User: A glutamate on one helix of a LysR family transcriptional regulator from Pseudomonadota faces the heavy-chain loops of an antibody Fv. How does the Fv sit around it?

Target: MDRLDAMHLFVRVAELGSFSAVAQQLGVARSVVTRQIAALEAHLGAKLMARSTRRLALTSAGTAYLEKCRVILNLVEAAETGVAEAQQTPRGSIRVSVPLSFGLNLKISVDHVRGA

Starting Fv: VH: QVQLVQSGSELKKPGASVKVSCKASEYNSYGLIMNWVKQAPGQGFEWMGWIDVYRSKPTYAQGFTGRFVFSLDTSVSTAYLQISSLKAEDTATYYCANGIGGSGSYWGQGTTVTVSS VL: DVVMTQTPPSLPVNPGEPASISCRSSQSLLNDDGDNMLHWYLQKPGQSPQLLIYKADNRASGVPDRFSGSGSGTDFTLKISWVEAEDVGVYFCSQTVQLPYTFGGGTKLEIK

Computed backbone of the complex, before any changes:
Amino acid sequence: MDRLDAMHLFVRVAELGSFSAVAQQLGVARSVVTRQIAALEAHLGAKLMARSTRRLALTSAGTAYLEKCRVILNLVEAAETGVAEAQQTPRGSIRVSVPLSFGLNLKISVDHVRGA
Amino acid sequence: QVQLVQSGSELKKPGASVKVSCKASEYNSYGLIMNWVKQAPGQGFEWMGWIDVYRSKPTYAQGFTGRFVFSLDTSVSTAYLQISSLKAEDTATYYCANGIGGSGSYWGQGTTVTVSS
Amino acid sequence: DVVMTQTPPSLPVNPGEPASISCRSSQSLLNDDGDNMLHWYLQKPGQSPQLLIYKADNRASGVPDRFSGSGSGTDFTLKISWVEAEDVGVYFCSQTVQLPYTFGGGTKLEIK
Repeated sequence: MDRLDAMHLFVRVAELGSFSAVAQQLGVARSVVTRQIAALEAHLGAKLMARSTRRLALTSAGTAYLEKCRVILNLVEAAETGVAEAQQTPRGSIRVSVPLSFGLNLKISVDHVRGA
Repeated sequence: QVQLVQSGSELKKPGASVKVSCKASEYNSYGLIMNWVKQAPGQGFEWMGWIDVYRSKPTYAQGFTGRFVFSLDTSVSTAYLQISSLKAEDTATYYCANGIGGSGSYWGQGTTVTVSS
Repeated sequence: DVVMTQTPPSLPVNPGEPASISCRSSQSLLNDDGDNMLHWYLQKPGQSPQLLIYKADNRASGVPDRFSGSGSGTDFTLKISWVEAEDVGVYFCSQTVQLPYTFGGGTKLEIK
């Protein structure tokens, strides 16, 4: 499982409070969820979730990591939405290649308005 | 900390529509599951359902499957609740909330919708 | 649906006295993870709900030690070991063991 998928899984577990609920939501076995969280913890070298007095709770590291994960995942969504919106820009303009470093005249794929 | 800011209270006539917004603060995000909860005046809470932010997939509680629509605009970190064909019984405070099943529960400040002639 | 029955509906107390609120569910709130998916909230006047206790007996961050939760299965209790003026409001239990999520009817705590 890639890192972004592991972050999504962890955030779902934190928000639903239940490995079983997440497993049902995603249509996977509960053991898949628990193993992927354990793998994430092994990668980080820290426990994100712990059982104290027989209930599952976030550790302090888990709480901090959750906050960061929410920001990261929302930025990924925003970046991907931005690309999708650029692809739906109306057409009818000549393509103009311009550098993002203004004044350097580099070739990029840019949709600009032109007189038809 | 997570902070959810909802749009202002609204006074509407029966048959109108309303769209309530719920935006995560600039320093936070609204996570992956956004719940909507109704609190009628002087009453307890009623879970209306949720929207899965990553999948853009709503789930509605029975009783909220008709005139109620959950939606998202992820580009501005905002979830929406739209209620069409407003009835007097829709008069309530509506909350967005994240983390209801977990160790941290974050609620918007509430949006009061009043439906009267 | 899981019916949540909360008692008492009103709880007048003197400052410094203990308070106890009961929540009963129509079916077990114990999930397949072994957690009791029962949570306690306080809604202070004019405010949105604030989580006090999650999963029956865990205090949420920033919640004073005088709040404690107990119980399992279908019977749960919120205790305040001494009531302060800032504790005034309506207390709700909720369950998240299954959809739809449901709430108790509330207990209004007032200072005598």

Reply: All structures and outcomes here are computed predictions, not measurements. With each chain numbered sequentially, that glutamate is target Glu15, which hydrogen bonds to heavy-chain Asn98 and the backbone of heavy-chain Leu32 and Ile33. Nearby, light-chain Asp33 and Asp35 pair with target Arg30 and Arg51, respectively.

User: What happens with heavy-chain L32N+D52P+R55F?

Reply: Leu32 rests against target His8 and Val11, Asp52 forms a salt bridge with target Arg12, and Arg55 sits near that same positive charge. The variant ranks far below the start, with no reliable pose. Losing the bridge may contribute, but the mutations cannot be separated.

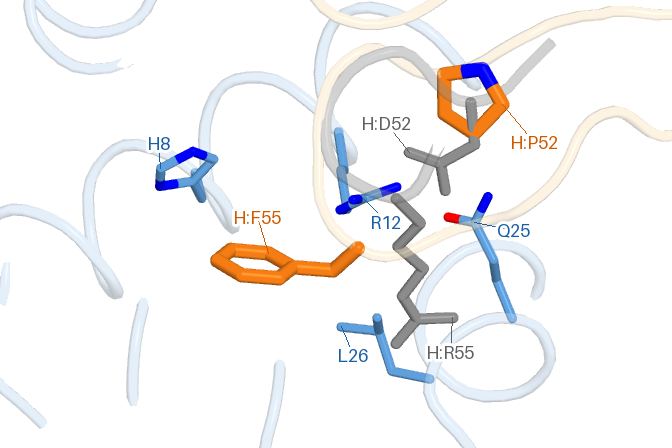
Heavy-chain R55F+D52P is overlaid on the earlier pose near target Arg12 and Leu26, with old side chains gray, new ones orange and target residues blue. In every panel, a dashed line is a polar contact in that particular model; the text follows the consensus of the predictions, so the two can differ.

User: And light-chain D35W?

Reply: Besides pairing with target Arg51, Asp35 contacts target Arg55 and the Leu56 backbone. The modelled interface improves, making this the best design so far. Tryptophan gives up the salt bridge, keeps the other contacts and hydrogen bonds to the target Gly17 backbone. The pose shifts, bringing light-chain Asp32 against target Arg30 and Arg51, so the whole loop may sit better.

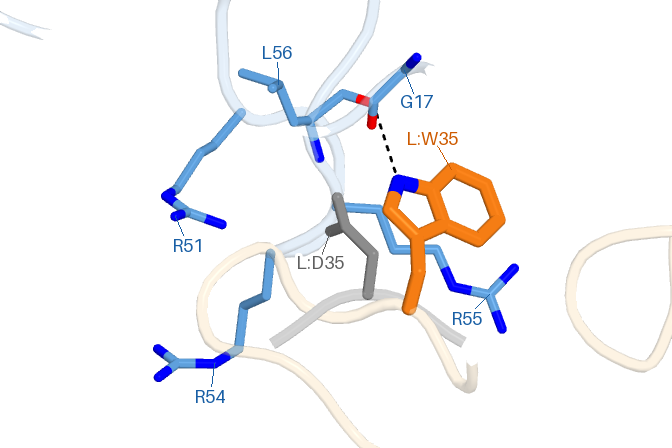
Light-chain D35W is shown with target Gly17, Arg51, Arg55 and Leu56.

User: With Trp35 carried forward, what about heavy-chain G102A+S105D with light-chain D32A?

Reply: Gly102 grazes target Glu15 and Leu16, Ser105 has no stable contact, and Asp32 meets target Arg30 and Arg51. This variant ranks lower. Ala32 only brushes the target, and light-chain Asp33 loses target Leu56. A loosened light-chain loop is a plausible cause.

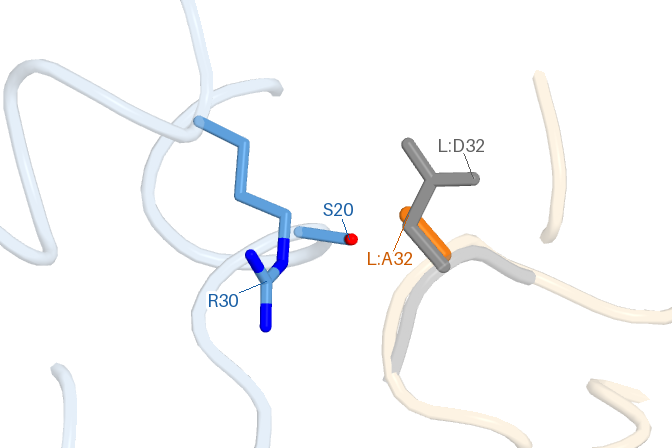
Light-chain D32A appears near target Ser20 and Arg30, with the old binder overlaid on the new pose.

User: How does heavy-chain W50H+Y54T with light-chain V97S fare?

Reply: Trp50 lies against target Gln24 and Gln25, Tyr54 against target His8, and the Val97 backbone bonds to target Gln24. The modelled interface deteriorates. Thr54 gains a hydrogen bond to target Arg12, but the old contacts fade, suggesting that smaller side chains cannot replace the aromatic packing.

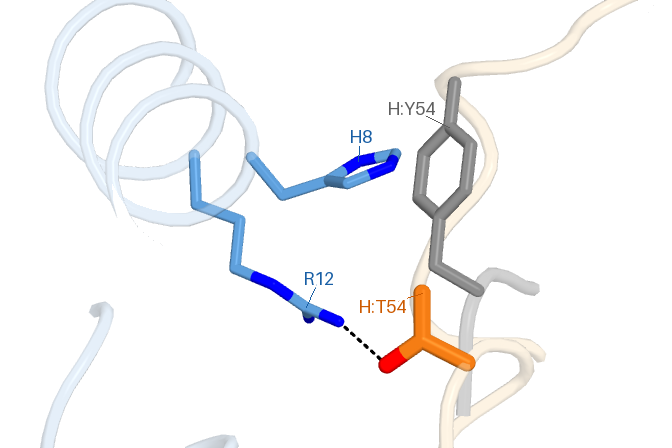
Heavy-chain Y54T is shown beside target His8 and Arg12.

User: What about heavy-chain D52Y alone?

Reply: Asp52 pairs with target Arg12. The variant scores far below the best design so far and has no dependable pose. A bulky neutral ring probably cannot stand in for that charge pair.

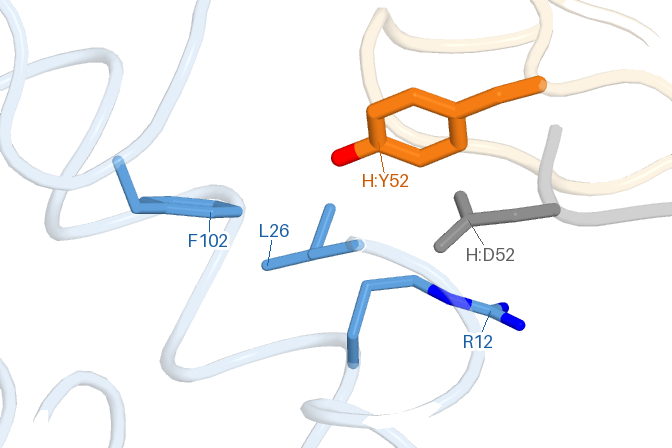
Heavy-chain D52Y is shown with target Arg12 and Leu26.

User: And heavy-chain Y30F+L32F with light-chain Q98E?

Reply: Tyr30 contacts target Asn74, while Leu32 and Gln98 skim target Glu15 and Gln24, respectively. The ranking is essentially unchanged, so the mutations are not kept. Phe32 settles against target His8, Val11 and Arg12, but Phe30 disengages and light-chain Asp32 loses its arginine contacts. Gains and losses may cancel.

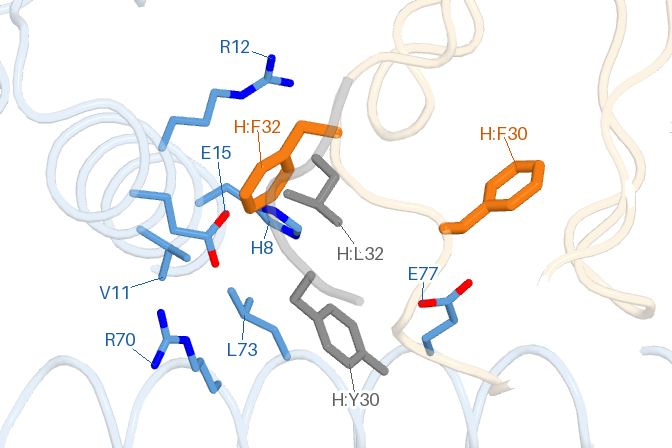
Heavy-chain L32F+Y30F appears with target His8, Val11, Arg12 and Leu73.

User: What does heavy-chain D52E with light-chain W35D+T96R do?

Reply: Asp52 bridges to target Arg12, Trp35 lies on target Arg55, and Thr96 brushes target Gln24. The variant ranks much lower. Glu52 keeps the bridge, but the pose is different, Asp35 makes only glancing contact and Arg96 makes no lasting one. Evidently the bridge alone is not enough.

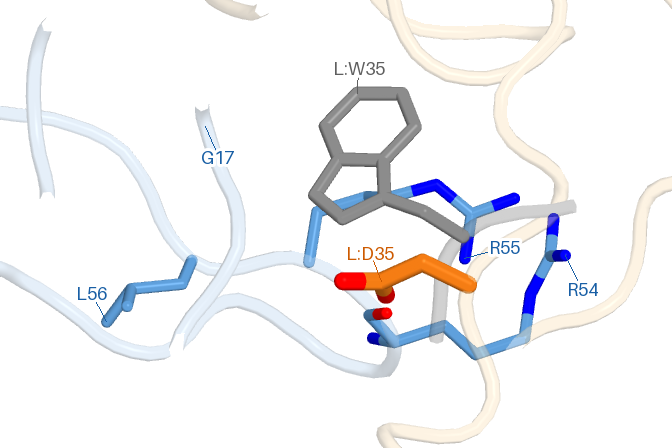
Light-chain W35D is shown near target Arg54, Arg55 and Leu56.

User: And light-chain Y101N?

Reply: Tyr101 only grazes target Gln24. The variant scores below the best design so far. Asn101 has no stable contact, and the heavy chain shifts, gaining packing on target His8 and Val11 while losing it on target Gln25 and Leu26. The tyrosine may support the pose indirectly.

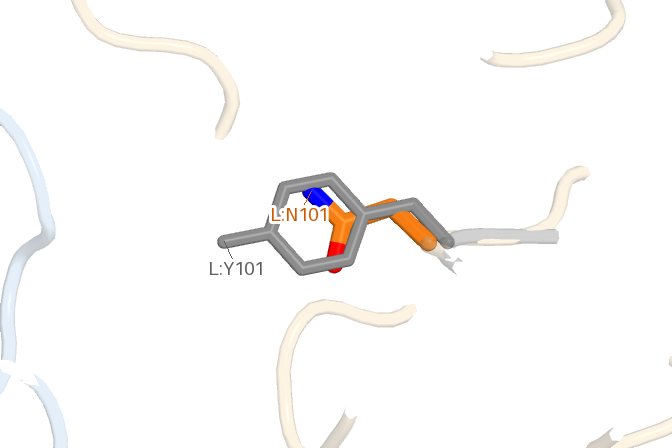
Light-chain Y101N is shown with the old binder overlaid on the new pose.

User: What about heavy-chain D52L with light-chain D32R+Y101H?

Reply: Asp52 pairs with target Arg12, Asp32 touches target Arg30, and Tyr101 skims target Gln24. The modelled interface deteriorates sharply, leaving no trustworthy pose. The lost bridge and a positive charge beside target Arg30 could both contribute.

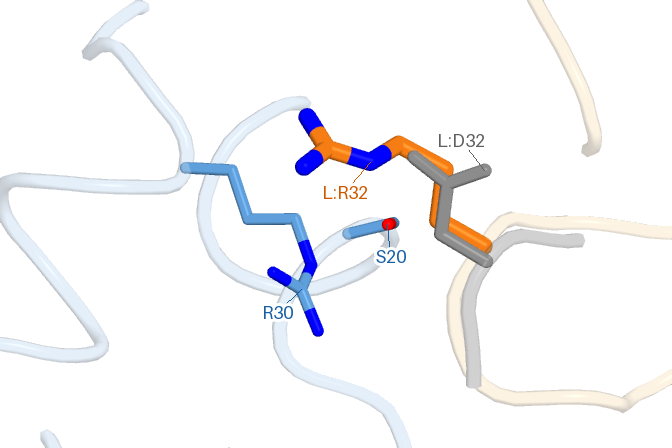
Light-chain D32R appears beside target Ser20 and Arg30.

User: How about heavy-chain G102Y with light-chain N31Y+G34D?

Reply: Asn31 hydrogen bonds to target Ser18 and touches target Ser20, while both glycines lightly brush the target. This variant ranks far lower and cannot be placed reliably. Larger side chains may crowd these loops.

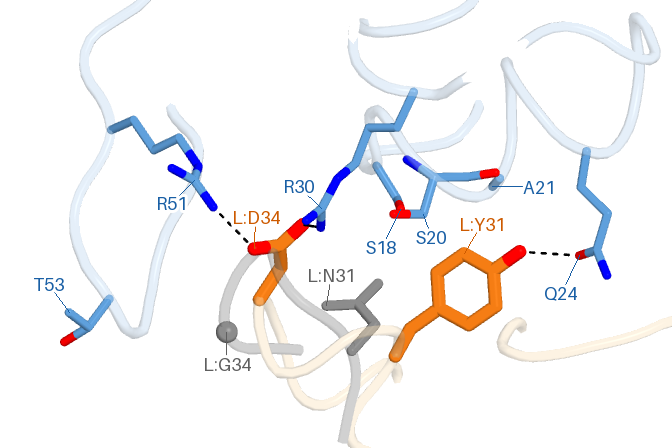
Light-chain N31Y+G34D is shown with target Ser18, Ser20 and Arg51.

User: And light-chain W35D+M37N+T96R?

Reply: Trp35 engages target Arg55 and the Gly17 and Leu56 backbones; Met37 and Thr96 graze target Ala21 and Gln24. The variant scores far below the best design so far. Asp35 regains the bridge to target Arg51, but Asn37 and Arg96 hold nothing. That bridge seems insufficient to offset the combined losses.

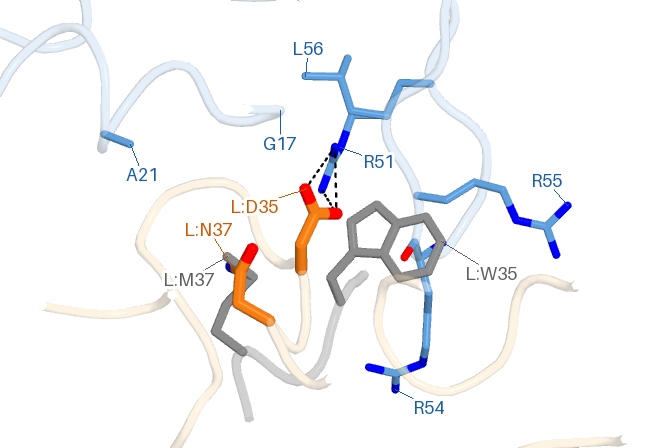
Light-chain W35D+M37N appears with target Ala21, Arg51 and Arg55.

User: What happens with heavy-chain Y27E+D52S and light-chain Y101N?

Reply: Tyr27 skims target Asn74 and Glu77, Asp52 pairs with target Arg12, and Tyr101 brushes target Gln24. The result ranks much lower, without a reliable pose. Removing the acid probably matters, and Y101N is already unfavorable alone.

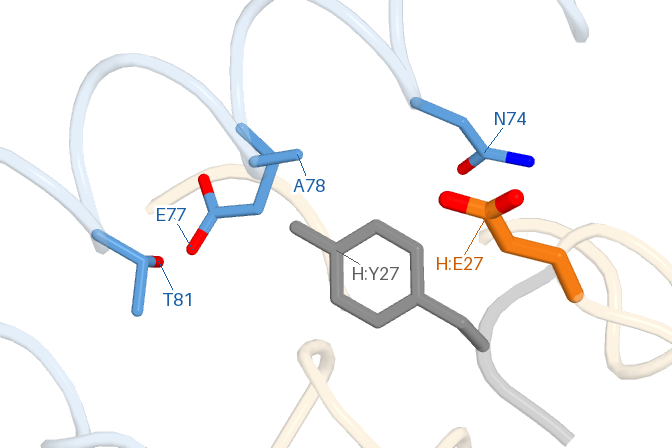
Heavy-chain Y27E is shown near target Asn74 and Glu77.

User: And heavy-chain D52W?

Reply: This again replaces the partner of target Arg12. The modelled interface deteriorates severely, and no credible pose emerges. As with tyrosine, bulk seems no substitute for negative charge.

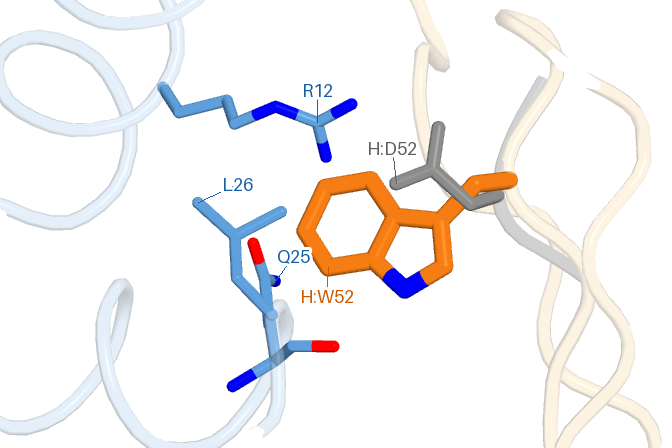
Heavy-chain D52W is overlaid on the earlier pose near target Arg12, Gln25 and Leu26.

User: What about heavy-chain R55W?

Reply: Arg55 rests on target Leu26. The variant ranks lower. Tryptophan contacts both target Arg12 and Leu26, but the pose shifts and the light chain loses contacts with target Ser20, Arg30 and Arg51. The local gain apparently costs more elsewhere.

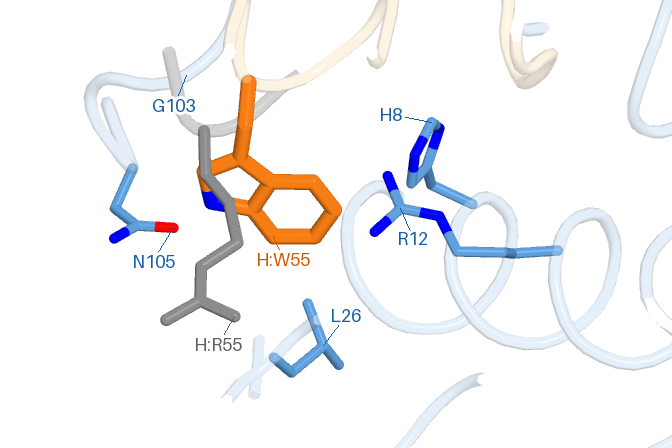
Heavy-chain R55W is shown with target Arg12 and Leu26.

User: How does heavy-chain G31L+I100L+G101T fare?

Reply: Gly31 has no stable contact, while Ile100 and Gly101 graze target Leu16. The variant scores above the best design so far and replaces it. Thr101 hydrogen bonds to the target Glu15 backbone and lies against Leu16, while the new leucines touch little. Heavy-chain Tyr30 gains target His8 and Arg70, though light-chain Asn31 loses target Ser18 and Ser20. Threonine's hydroxyl and methyl plausibly suit this mixed patch, but no variant isolates its effect.

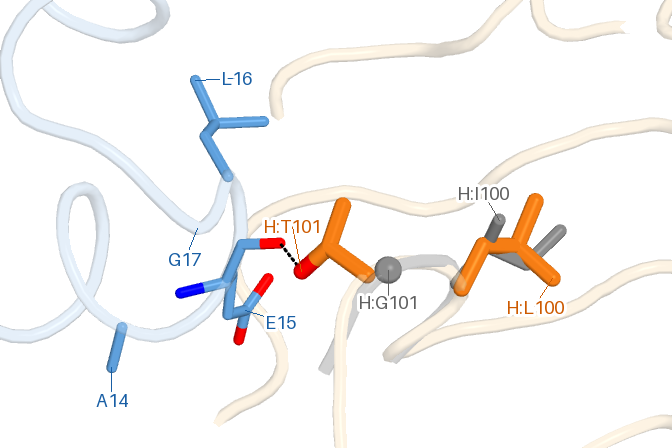
Heavy-chain G101T+I100L appears near target Glu15 and Leu16, with the old binder overlaid on the new pose.

User: On that background, what does light-chain D32S do?

Reply: Asp32 now hydrogen bonds to target Ser20. The variant ranks lower. Serine keeps that bond, so the contacts do not explain the drop; negative charge near target Arg30 may matter.

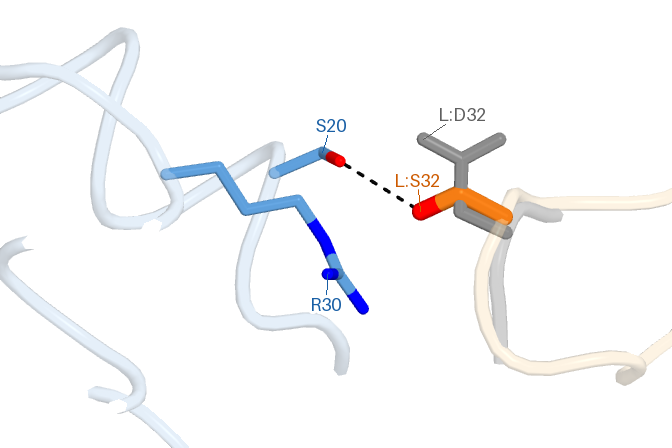
Light-chain D32S is shown beside target Ser20 and Arg30.

User: Which design is best overall?

Reply: The one combining light-chain D35W with heavy-chain G31L+I100L+G101T. It ranks far above the start, with a confidently predicted interface.

Final Fv: VH: QVQLVQSGSELKKPGASVKVSCKASEYNSYLLIMNWVKQAPGQGFEWMGWIDVYRSKPTYAQGFTGRFVFSLDTSVSTAYLQISSLKAEDTATYYCANGLTGSGSYWGQGTTVTVSS VL: DVVMTQTPPSLPVNPGEPASISCRSSQSLLNDDGWNMLHWYLQKPGQSPQLLIYKADNRASGVPDRFSGSGSGTDFTLKISWVEAEDVGVYFCSQTVQLPYTFGGGTKLEIK

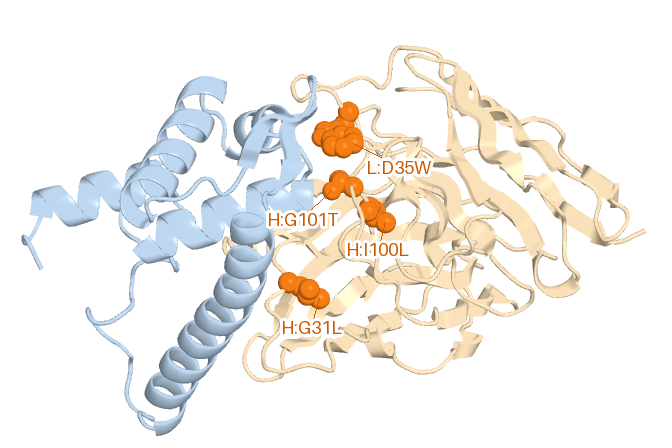
The final complex shows the target in pale blue, the binder in pale orange and the mutated side chains as orange spheres.

User: What does this target want from a binder?

Reply: The predictions favor acids facing its arginines: heavy-chain Asp52 at target Arg12, and light-chain Asp33 at target Arg30, with light-chain Asp32 alongside. Light-chain position 35 instead does better with tryptophan, lying on target Arg55.

They also favor hydrogen bonds and compact packing around target Glu15 and Leu16, where heavy-chain Thr101 sits, although it shares credit with its companion mutations. Heavy-chain Tyr30, Trp50 and Tyr54 supply aromatic packing along the target helices.

They disfavor neutral replacements for heavy-chain Asp52, removing the acid at light-chain position 32, and asparagine in place of light-chain Tyr101. Extra bulk, as at heavy-chain position 55, is best avoided when it pulls the light chain off its contacts.